Editing a minibinder against a DUF1353 domain-containing protein

The target is a DUF1353 domain-containing protein from an Alphaproteobacteria bacterium: MSSFTTPLIVTPMLDGRKWKLVEPFRYHVGTRRSKEVITVPVGFITDFASVPSIFWSLIPPTGKYGKATVVHDFLYQAKTRTRKEADAIFLEAMAVLGVKNWRKYPMYWAVRLFGWLAWR

The starting design is a minibinder of 87 residues: MRFTPEQERAIERAARALLRFLSRVRGLDPDDEGDEPPPSPDLERRIAELIERGDLSALRSGDLDDEDVAAARELVEAIREVRRLIA

Folding the sequences together gives this model.
């Protein structure tokens, strides 16, 4: 029973590219008996990018999965889980948001393939 | 992160190969607004072995034709090039 339980509230930064969270943002991971909650803290800075920008020229991003990218970016920076786990959570979060398979699966496999570039 | 032009070309080749392969084996049709079926768990496992390990033998089930295998081979080669150039 995965879910987003708070709104994503951000303010743009002066560079016109990055965004900063002004309230905590929570995603509840897993299904059976899982009580795992990911809390992205106030002040977290993201550019809403999960893959190298070259990939976006091939599948333009949409705003529909922005919440999932925030969670994924946070997991990549915090490193409280393995990269494989963070990527699986990304796929789960996109499914919760109703992202269609033709967008969701290329995004998921893109982070499996290229995520190590951002993780290191 | 900055990449040299050679590295950027390798990343783009791998990204294009990934999309081509997924388009063939998962039927990624942007015009399909309807009820898209869940992907086969067996197919997803085989894709993972291909992408993570370069294991072309994972694709020798009866559901993939020669063109699908060729797309998979191109993807594996492109991934290897990225890893070589950005070791």
């Amino acid at each position: 029973m995965s879910s987003f339980t708070t709104p994503l509230i951000v303010t743009p930064m002066l560079d016109g590219r990055k965004w900063k969270l002004v309230e905590p943002f929570r995603y509840h991971v897993g299904t059976r008996r899982s009580k795992e909650v990911i809390t992205v803290p106030v002040g977290f800075i993201t550019d809403f990018a999960s893959v190298p920008s070259i990939f976006w020229s091939l599948i333009p991003p949409t705003g529909k999965y922005g919440k999932a990218t925030v969670v994924h970016d946070f997991l990549y920076q915090a490193k409280t889980r393995t990269r494989k786990e963070a990527d699986a959570i990304f796929l789960e979060a996109m499914a919760v948001l109703g992202v269609k398979n033709w967008r969701k699966y290329p995004m998921y496999w893109a982070v499996r393939l290229f995520g190590w570039l951002a993780w290191r | 992160m900055r990449f040299t032009p050679e590295q950027e070309r390798a990343i783009e080749r791998a990204a294009r190969a990934l999309l081509r392969f997924l388009s063939r084996v998962r039927g990624l049709d942007p015009d399909d607004e309807g009820d898209e079926p869940p992907p086969s768990p067996d197919l997803e496992r085989r894709i993972a072995e291909l992408i993570e390990r370069g294991d072309l033998s994972a694709l020798r089930s009866g559901d993939l034709d020669d063109e699908d295998v060729a797309a998979a081979r191109e993807l594996v080669e492109a991934i290897r090039e990225v890893r070589r150039l950005i070791a």

The site is mostly helical and hydrophobic. The binder's first helix lies against target residues including Phe55, Pro106, Trp109, Leu113 and Phe114. A long binder loop then passes the target's Lys100, Asn101, Trp102 and Tyr105, and the second helix meets its Trp109 and Arg112. The third helix reaches target Leu113, and both ends of the binder touch target Leu117.

Every structure and outcome here is a computer's view of the interface, and none is a laboratory measurement. Each variant is made from and compared with the template, meaning the best design so far.

Changing binder arginine 16 to tryptophan and isoleucine 51 to tyrosine is predicted to lower binding. In the template, Arg16 on the first helix touches target Leu58, and Ile51 on the second rests against target Trp109. The variant cannot be placed reliably on the target, so its contacts are unknown. Two bulky rings may crowd the interface, but neither edit can be singled out.

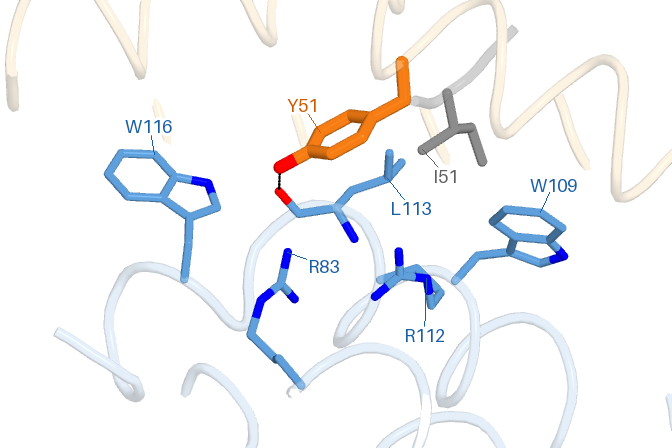
Binder isoleucine 51 to tyrosine near target Trp109, Arg112, Leu113 and Trp116, with the old side chain gray, the new one orange and the target's residues blue. Throughout, dashed lines are the polar contacts of just the one model drawn; the discussion ignores those that don't recur across predictions.

For binder glutamate 36 to aspartate, the predicted effect on binding is favorable. Glu36, in the long loop, simply leans on target Asn101. Asp36 also touches target Lys100, makes a backbone hydrogen bond to Asn101, and hydrogen bonds to the backbone of Asn101 and Trp102. Those two target residues begin a helix, where exposed amide groups welcome an acceptor, so the gain probably comes from a better anchored loop. This variant becomes the template.

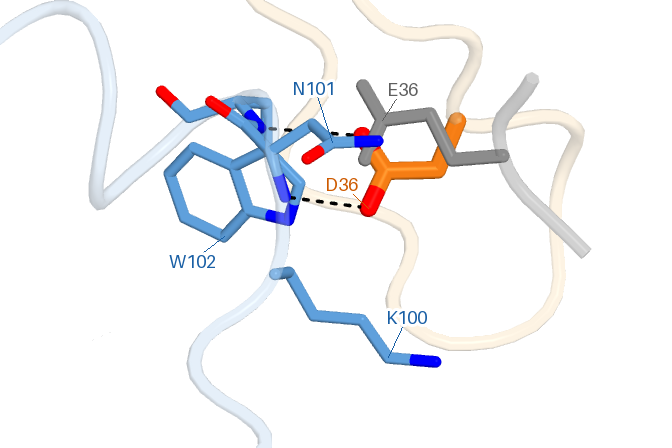
Binder glutamate 36 to aspartate, with target Lys100, Asn101 and Trp102.

With binder glutamate 8 to isoleucine and alanine 15 to tyrosine, both on the first helix, predicted binding goes down. Ile8 settles against target Ile54, which Glu8 only grazes. However, Ala15 fits against target Phe55 and Phe114, whereas Tyr15 reaches Leu58, Ile59 and Ala110 instead. Binder Asp36 also loses its backbone hydrogen bond to target Asn101. The large ring may shift how the binder sits, though it is not tested alone. Neither edit is kept.

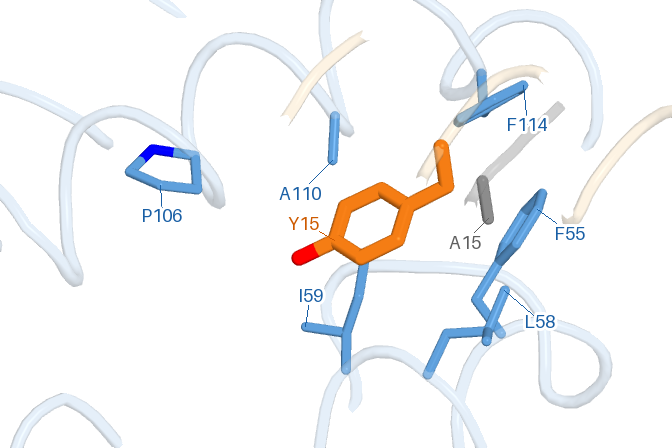
Binder alanine 15 to tyrosine, with target Phe55, Leu58, Ile59, Ala110 and Phe114.

From what the model says, binder aspartate 36 to glutamine likely has no effect on binding. Gln36 keeps the backbone hydrogen bond to target Asn101 and touches Trp102, but gives up aspartate's other hydrogen bonds. Next door, binder Asp35 now bonds to the backbone of target Asn101, which may make up the difference. The template keeps Asp36.

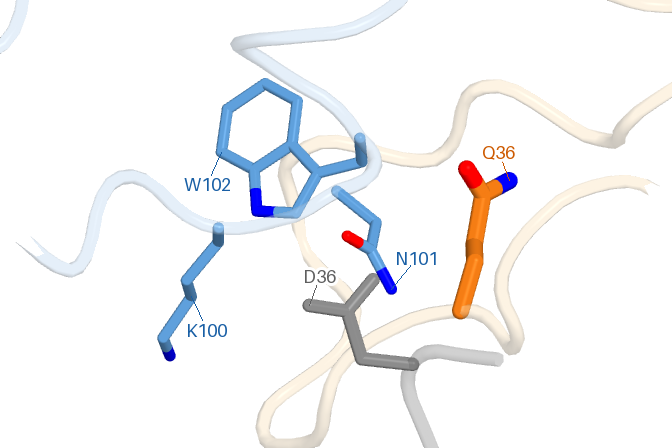
Binder aspartate 36 to glutamine, with target Lys100, Asn101 and Trp102.

Changing binder glutamate 33 to proline and glutamate 44 to glutamine is predicted to raise binding. In the loop, Glu33 has no lasting partner, while Pro33 lies against target Trp102. On the second helix, Gln44 turns glancing contacts into firm ones with target Tyr105 and Trp109. Binder Leu28 and Pro38 also meet target Tyr105, although Asp36 loses some hold on target Asn101. Proline and a neutral amide plausibly suit these aromatic faces better than carboxylates do. Both edits enter the template, their separate contributions unknown.

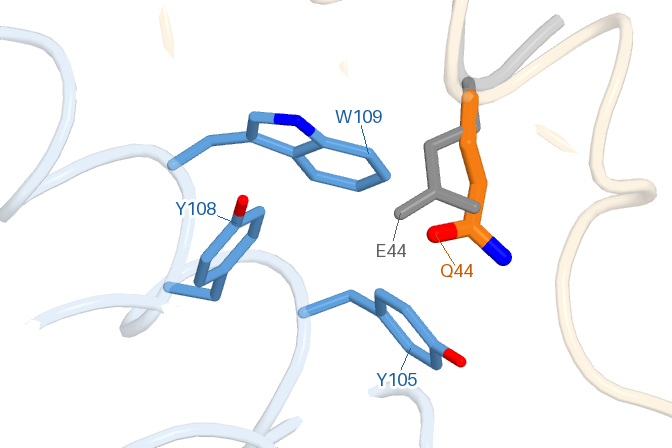
Binder glutamate 44 to glutamine, with target Tyr105, Tyr108 and Trp109.

For binder proline 37 to threonine and isoleucine 79 to arginine, the computed effect on binding is favorable. Pro37 only brushes target Asn101, but Thr37 makes a backbone hydrogen bond to it, and binder Asp36 gains hydrogen bonds there too. Unlike proline, threonine has a backbone NH and room to adjust, which may help seat the loop. On the third helix, Arg79 touches target Leu113 just as Ile79 does. The contacts point to the loop, but the edits are tested only together, and both join the template.

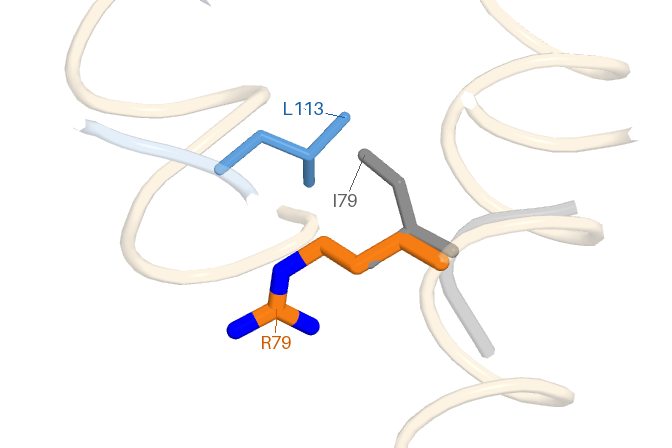
Binder isoleucine 79 to arginine, with target Leu113.

With binder glutamate 12 to aspartate and aspartate 35 to asparagine, predicted binding stays put. Position 12 is on the first helix and position 35 in the long loop. Neither consistently touches the target before or after, which probably explains the tolerance. The template is unchanged.

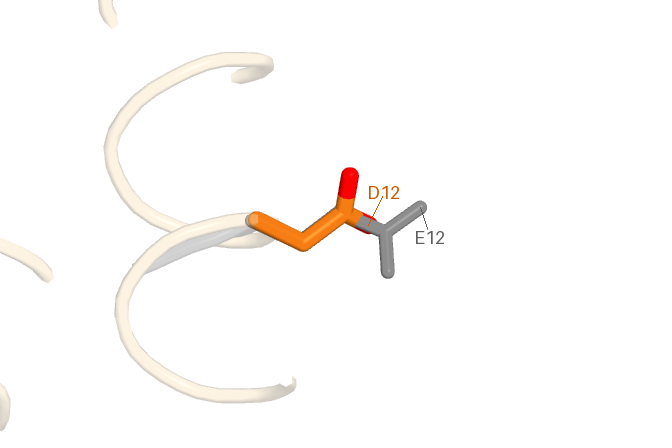
Binder glutamate 12 to aspartate, with no target residue close enough to draw.

According to the model, binder aspartate 35 to asparagine with isoleucine 86 to leucine likely makes no difference to binding. Position 35 remains without a steady partner. Near the binder's end, Leu86 covers target Trp116 and Leu117 as Ile86 does, and adds a backbone hydrogen bond to target Arg120. That bond brings no evident net gain, and neither edit is kept.

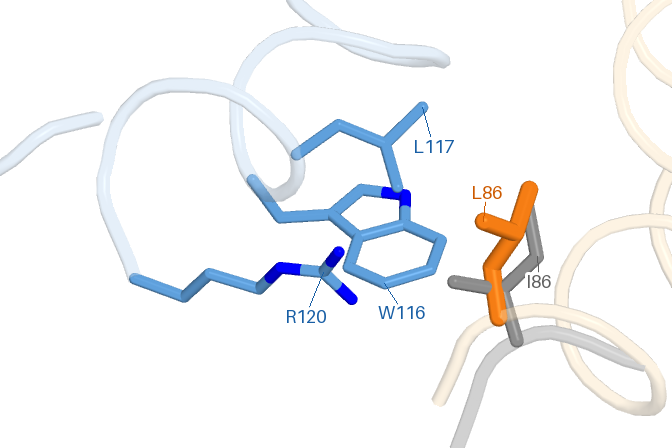
Binder isoleucine 86 to leucine, with target Trp116, Leu117 and Arg120.

Changing binder isoleucine 51 to valine and isoleucine 86 to leucine is expected to leave binding intact. Valine is one carbon smaller, yet still meets target Trp109, Arg112 and Leu113. Leu86 again keeps the hydrophobic contacts and bonds to target Arg120. Both positions seem to accept a similar aliphatic side chain, and the template stands.

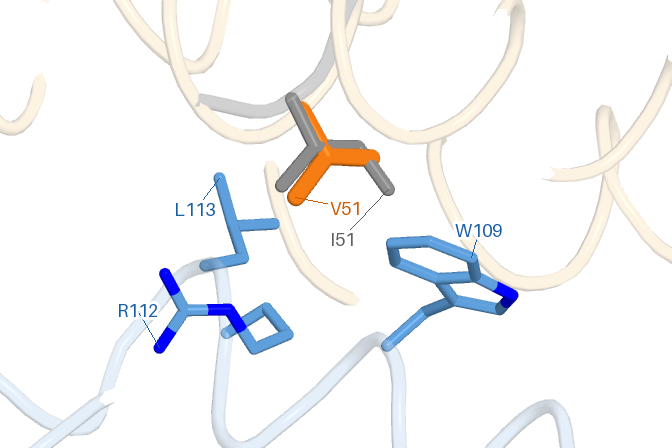
Binder isoleucine 51 to valine, with target Trp109, Arg112 and Leu113.

For binder aspartate 29 to serine and isoleucine 86 to leucine, the predicted effect on binding is neutral. Loop residue Asp29 has no regular contact, and Ser29 only skims target Trp102. Leu86 stays on target Trp116 and Leu117, this time without the bond to Arg120, suggesting that bond is marginal. Neither edit is carried forward.

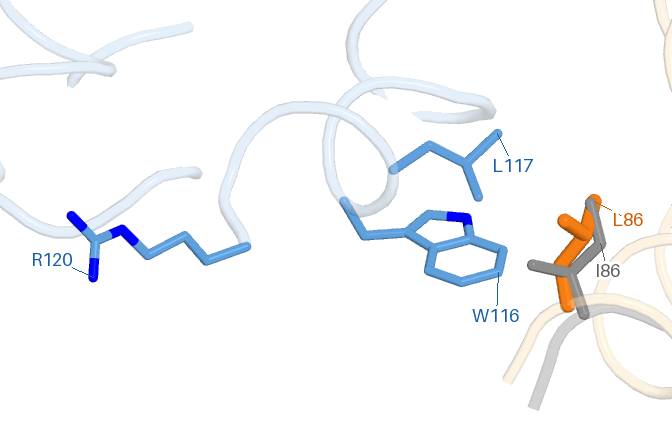
Binder isoleucine 86 to leucine beside target Trp116, Leu117 and Arg120.

With binder aspartate 35 to asparagine alone, modelled binding holds level. Neither side chain keeps in touch with the target, so the negative charge here appears dispensable while binder Asp36 is in place. The template retains Asp35.

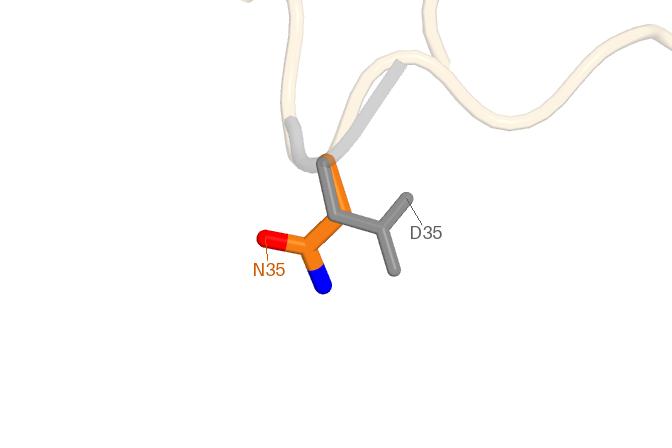
Binder aspartate 35 to asparagine, with no target residue near enough to show.

From what the model says, binder isoleucine 51 to valine with glutamate 52 to aspartate likely has no effect on binding. Val51 again keeps isoleucine's partners. Glu52 forms salt bridges with target Lys84 and Arg112, while the shorter Asp52 reaches only Arg112. The bridge to Lys84 therefore seems to add little. The template stays as it is.

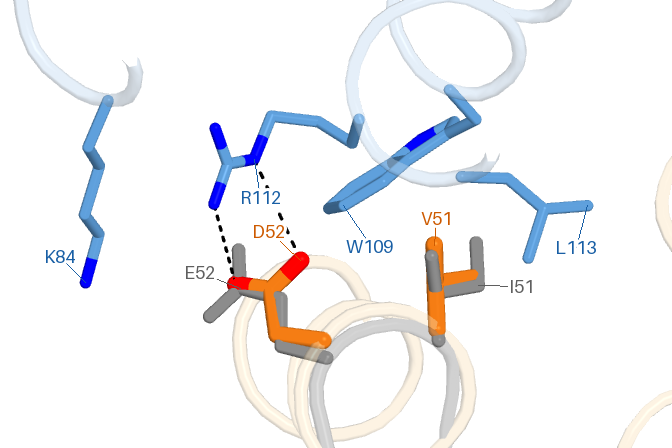
Binder isoleucine 51 to valine and glutamate 52 to aspartate, with target Lys84, Trp109, Arg112 and Leu113.

Changing binder phenylalanine 3 to leucine and isoleucine 51 to leucine is predicted to leave binding about the same. Near the start of the chain, Leu3 loses the contact Phe3 makes with target Leu117. Leu51 keeps target Trp109 but lets go of Arg112 and Leu113. These lost contacts appear to be secondary. Neither edit is adopted.

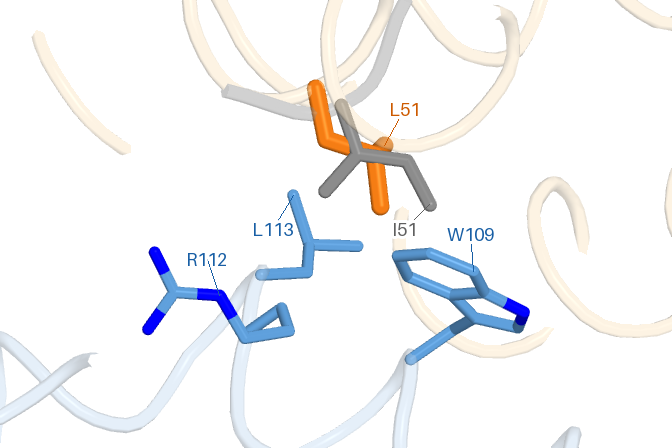
Binder isoleucine 51 to leucine, with target Trp109, Arg112 and Leu113.

For binder leucine 18 to phenylalanine and glutamine 44 to glutamate, the computed effect on binding is unfavorable. Leu18, on the first helix, sits among target Phe55, Trp109, Ala110 and Leu113. Phe18 has the same neighbors, and Glu44 keeps glutamine's hydrogen bond to target Tyr105, so the direct contacts do not explain the drop. Elsewhere, binder Ile11 leaves target Phe114, and binder Leu28 trades target Asn101 and Tyr105 for Trp109. The larger ring or the restored charge could be responsible, and both are discarded.

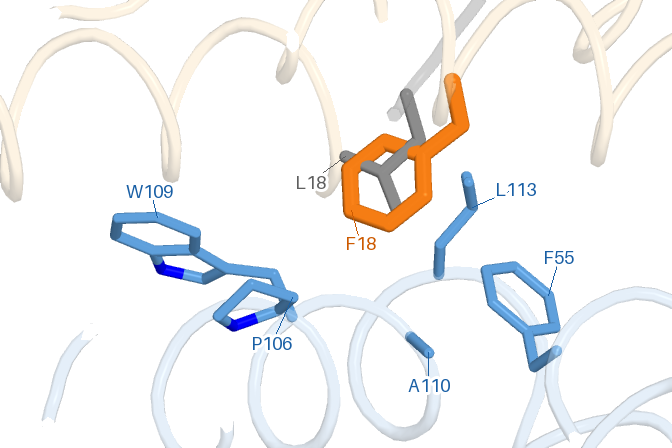
Binder leucine 18 to phenylalanine, with target Phe55, Trp109, Ala110 and Leu113.

With binder leucine 22 to proline, predicted binding falls. Leu22 spans target Pro106 and Trp109, while Pro22 reaches only Trp109. Proline also lacks the amide hydrogen that a helix needs, so it may distort the first helix. Consistent with that, binder Leu19 moves from target Ile54 to Leu58 and Ile59. The template keeps Leu22.

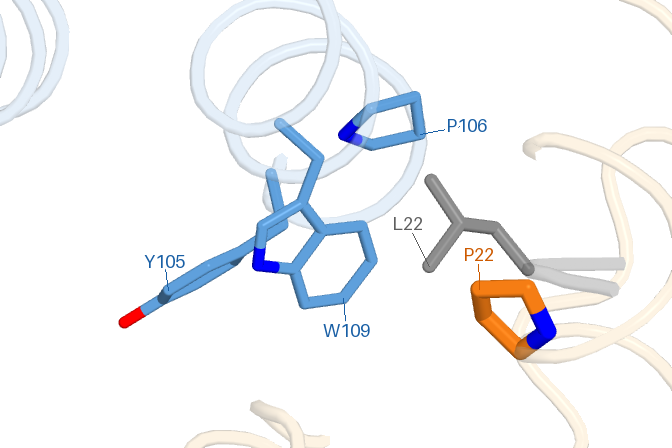
Binder leucine 22 to proline, with target Tyr105, Pro106 and Trp109.

In the model's view, binder arginine 79 to glutamine with arginine 83 to leucine likely leaves binding unchanged. Both third-helix positions keep their partners, target Leu113 for position 79 and target Trp116 for position 83, and Gln79 adds a hydrogen bond to the Leu113 backbone. Positive charge seems unnecessary here, perhaps because the arginines make contact through their hydrocarbon stems. The template keeps both arginines.

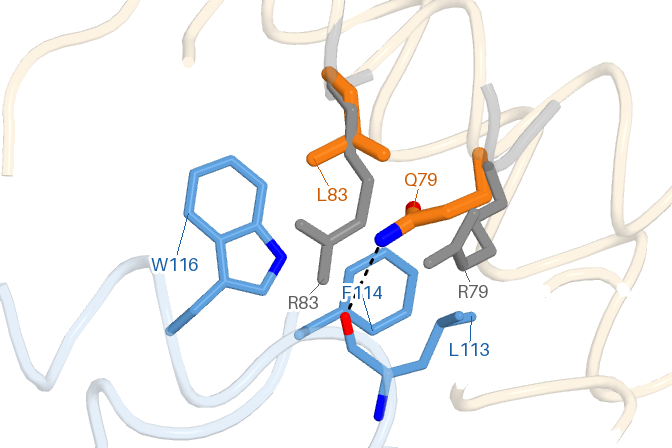
Binder arginine 79 to glutamine and arginine 83 to leucine, with target Leu113, Phe114 and Trp116.

Changing binder leucine 28 to phenylalanine and leucine 75 to tyrosine is predicted to lower binding sharply. In the template, loop residue Leu28 rests on target Asn101 and Tyr105, and Leu75 on the third helix just reaches target Leu113. The variant has no dependable bound arrangement to inspect. The rings might disturb the interface or the binder's own packing, but that is a guess. Both edits are dropped.

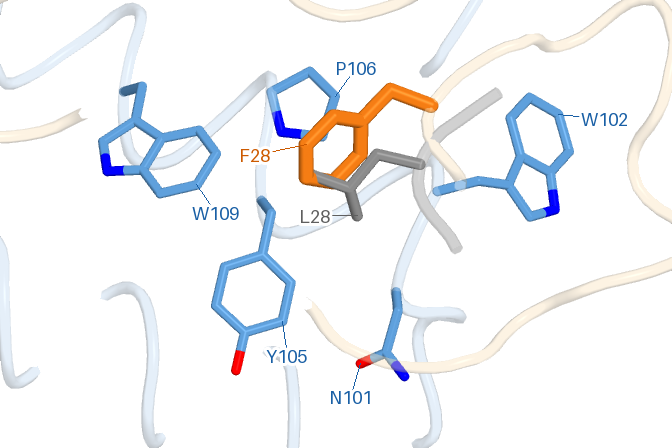
Binder leucine 28 to phenylalanine, with target Asn101, Trp102, Tyr105, Pro106 and Trp109.

For binder isoleucine 11 to valine and leucine 18 to valine, the predicted effect on binding is strongly unfavorable. Val11 keeps target Phe114 but loses Leu117. Val18 holds only target Leu113, giving up Phe55, Trp109 and Ala110. Shortening both side chains probably leaves the first helix underpacked against the middle of the site, and valine also favors helices less than leucine does. The template keeps Ile11 and Leu18.

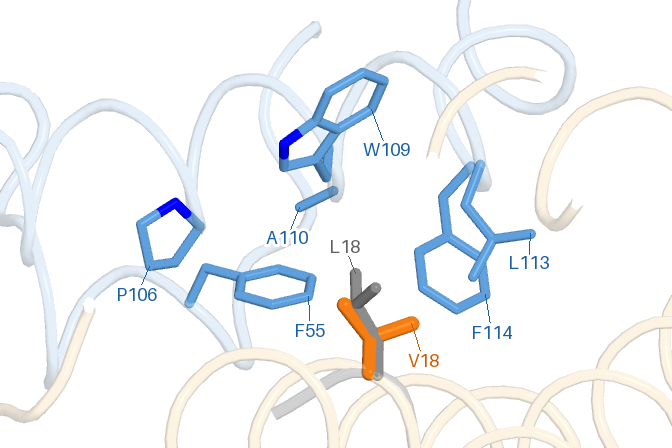
Binder leucine 18 to valine, with target Phe55, Trp109, Ala110, Leu113 and Phe114.

With binder phenylalanine 3 to tyrosine and leucine 18 to tyrosine, predicted binding drops steeply. Tyr3 keeps only a faint version of the contact with target Leu117. Tyr18 retains leucine's partners, adds target Phe114 and hydrogen bonds to the backbone of target Pro106. Yet binder Ile11 loses target Phe114, and binder Arg16 and Leu19 lose target Ile54. An oversized residue may gain contacts while displacing its neighbors, although Tyr3 could share the blame. Neither edit is kept.

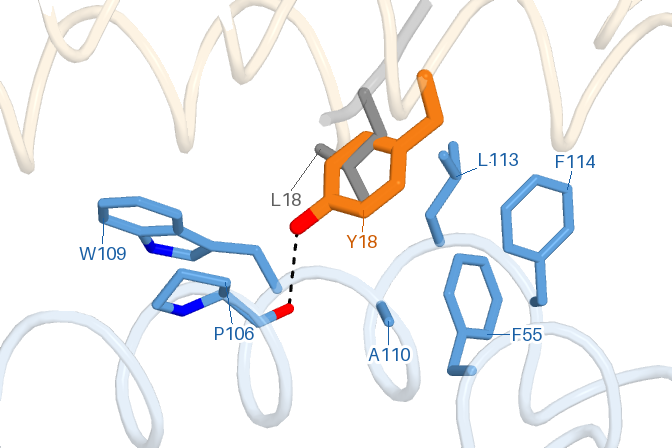
Binder leucine 18 to tyrosine, with target Phe55, Pro106, Trp109, Ala110, Leu113 and Phe114.

The best design overall carries glutamate 33 to proline, glutamate 36 to aspartate, proline 37 to threonine, glutamate 44 to glutamine and isoleucine 79 to arginine. Its interface is modelled with confidence, and it is predicted to bind far better than the starting design.

Its sequence is: MRFTPEQERAIERAARALLRFLSRVRGLDPDDPGDDTPPSPDLQRRIAELIERGDLSALRSGDLDDEDVAAARELVEARREVRRLIA

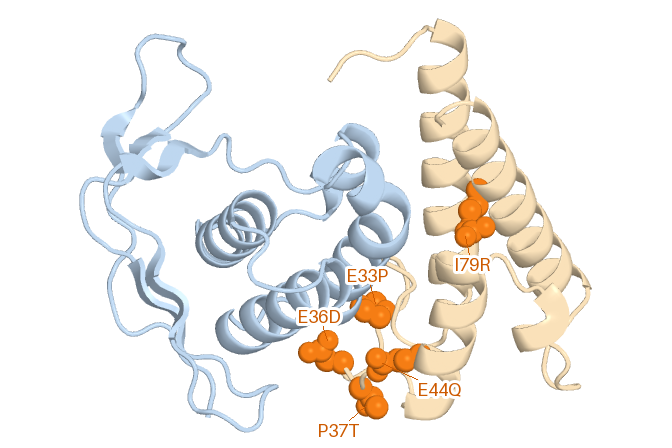
The whole final complex, with the target pale blue, the binder pale orange and the side chains that differ from the start as orange spheres.

Against this target, the predictions favor a closely fitted aliphatic face on the binder's first helix. Ile11, Ala15, Leu18 and Leu22 cover the target patch around Phe55, Trp109, Leu113 and Phe114. Leucine looks best at position 18, since variants with valine, phenylalanine or tyrosine all fare worse, though each carries a second edit.

They also favor a loop that hydrogen bonds to target Asn101, as binder Asp36 and Thr37 do, and uncharged residues such as binder Pro33 and Gln44 against target Trp102 and Tyr105. On the second helix, isoleucine, valine or leucine at position 51 can cover target Trp109, and either acidic residue at 52 can pair with target Arg112. Binder positions 12, 29, 35, 79, 83 and 86 tolerate the alternatives tried.

The predictions argue against proline at binder position 22 and against shrinking positions 11 and 18 together. They also discourage adding aromatic bulk: although the site is rich in rings, every variant that gives the binder an extra aromatic residue is predicted to bind less well.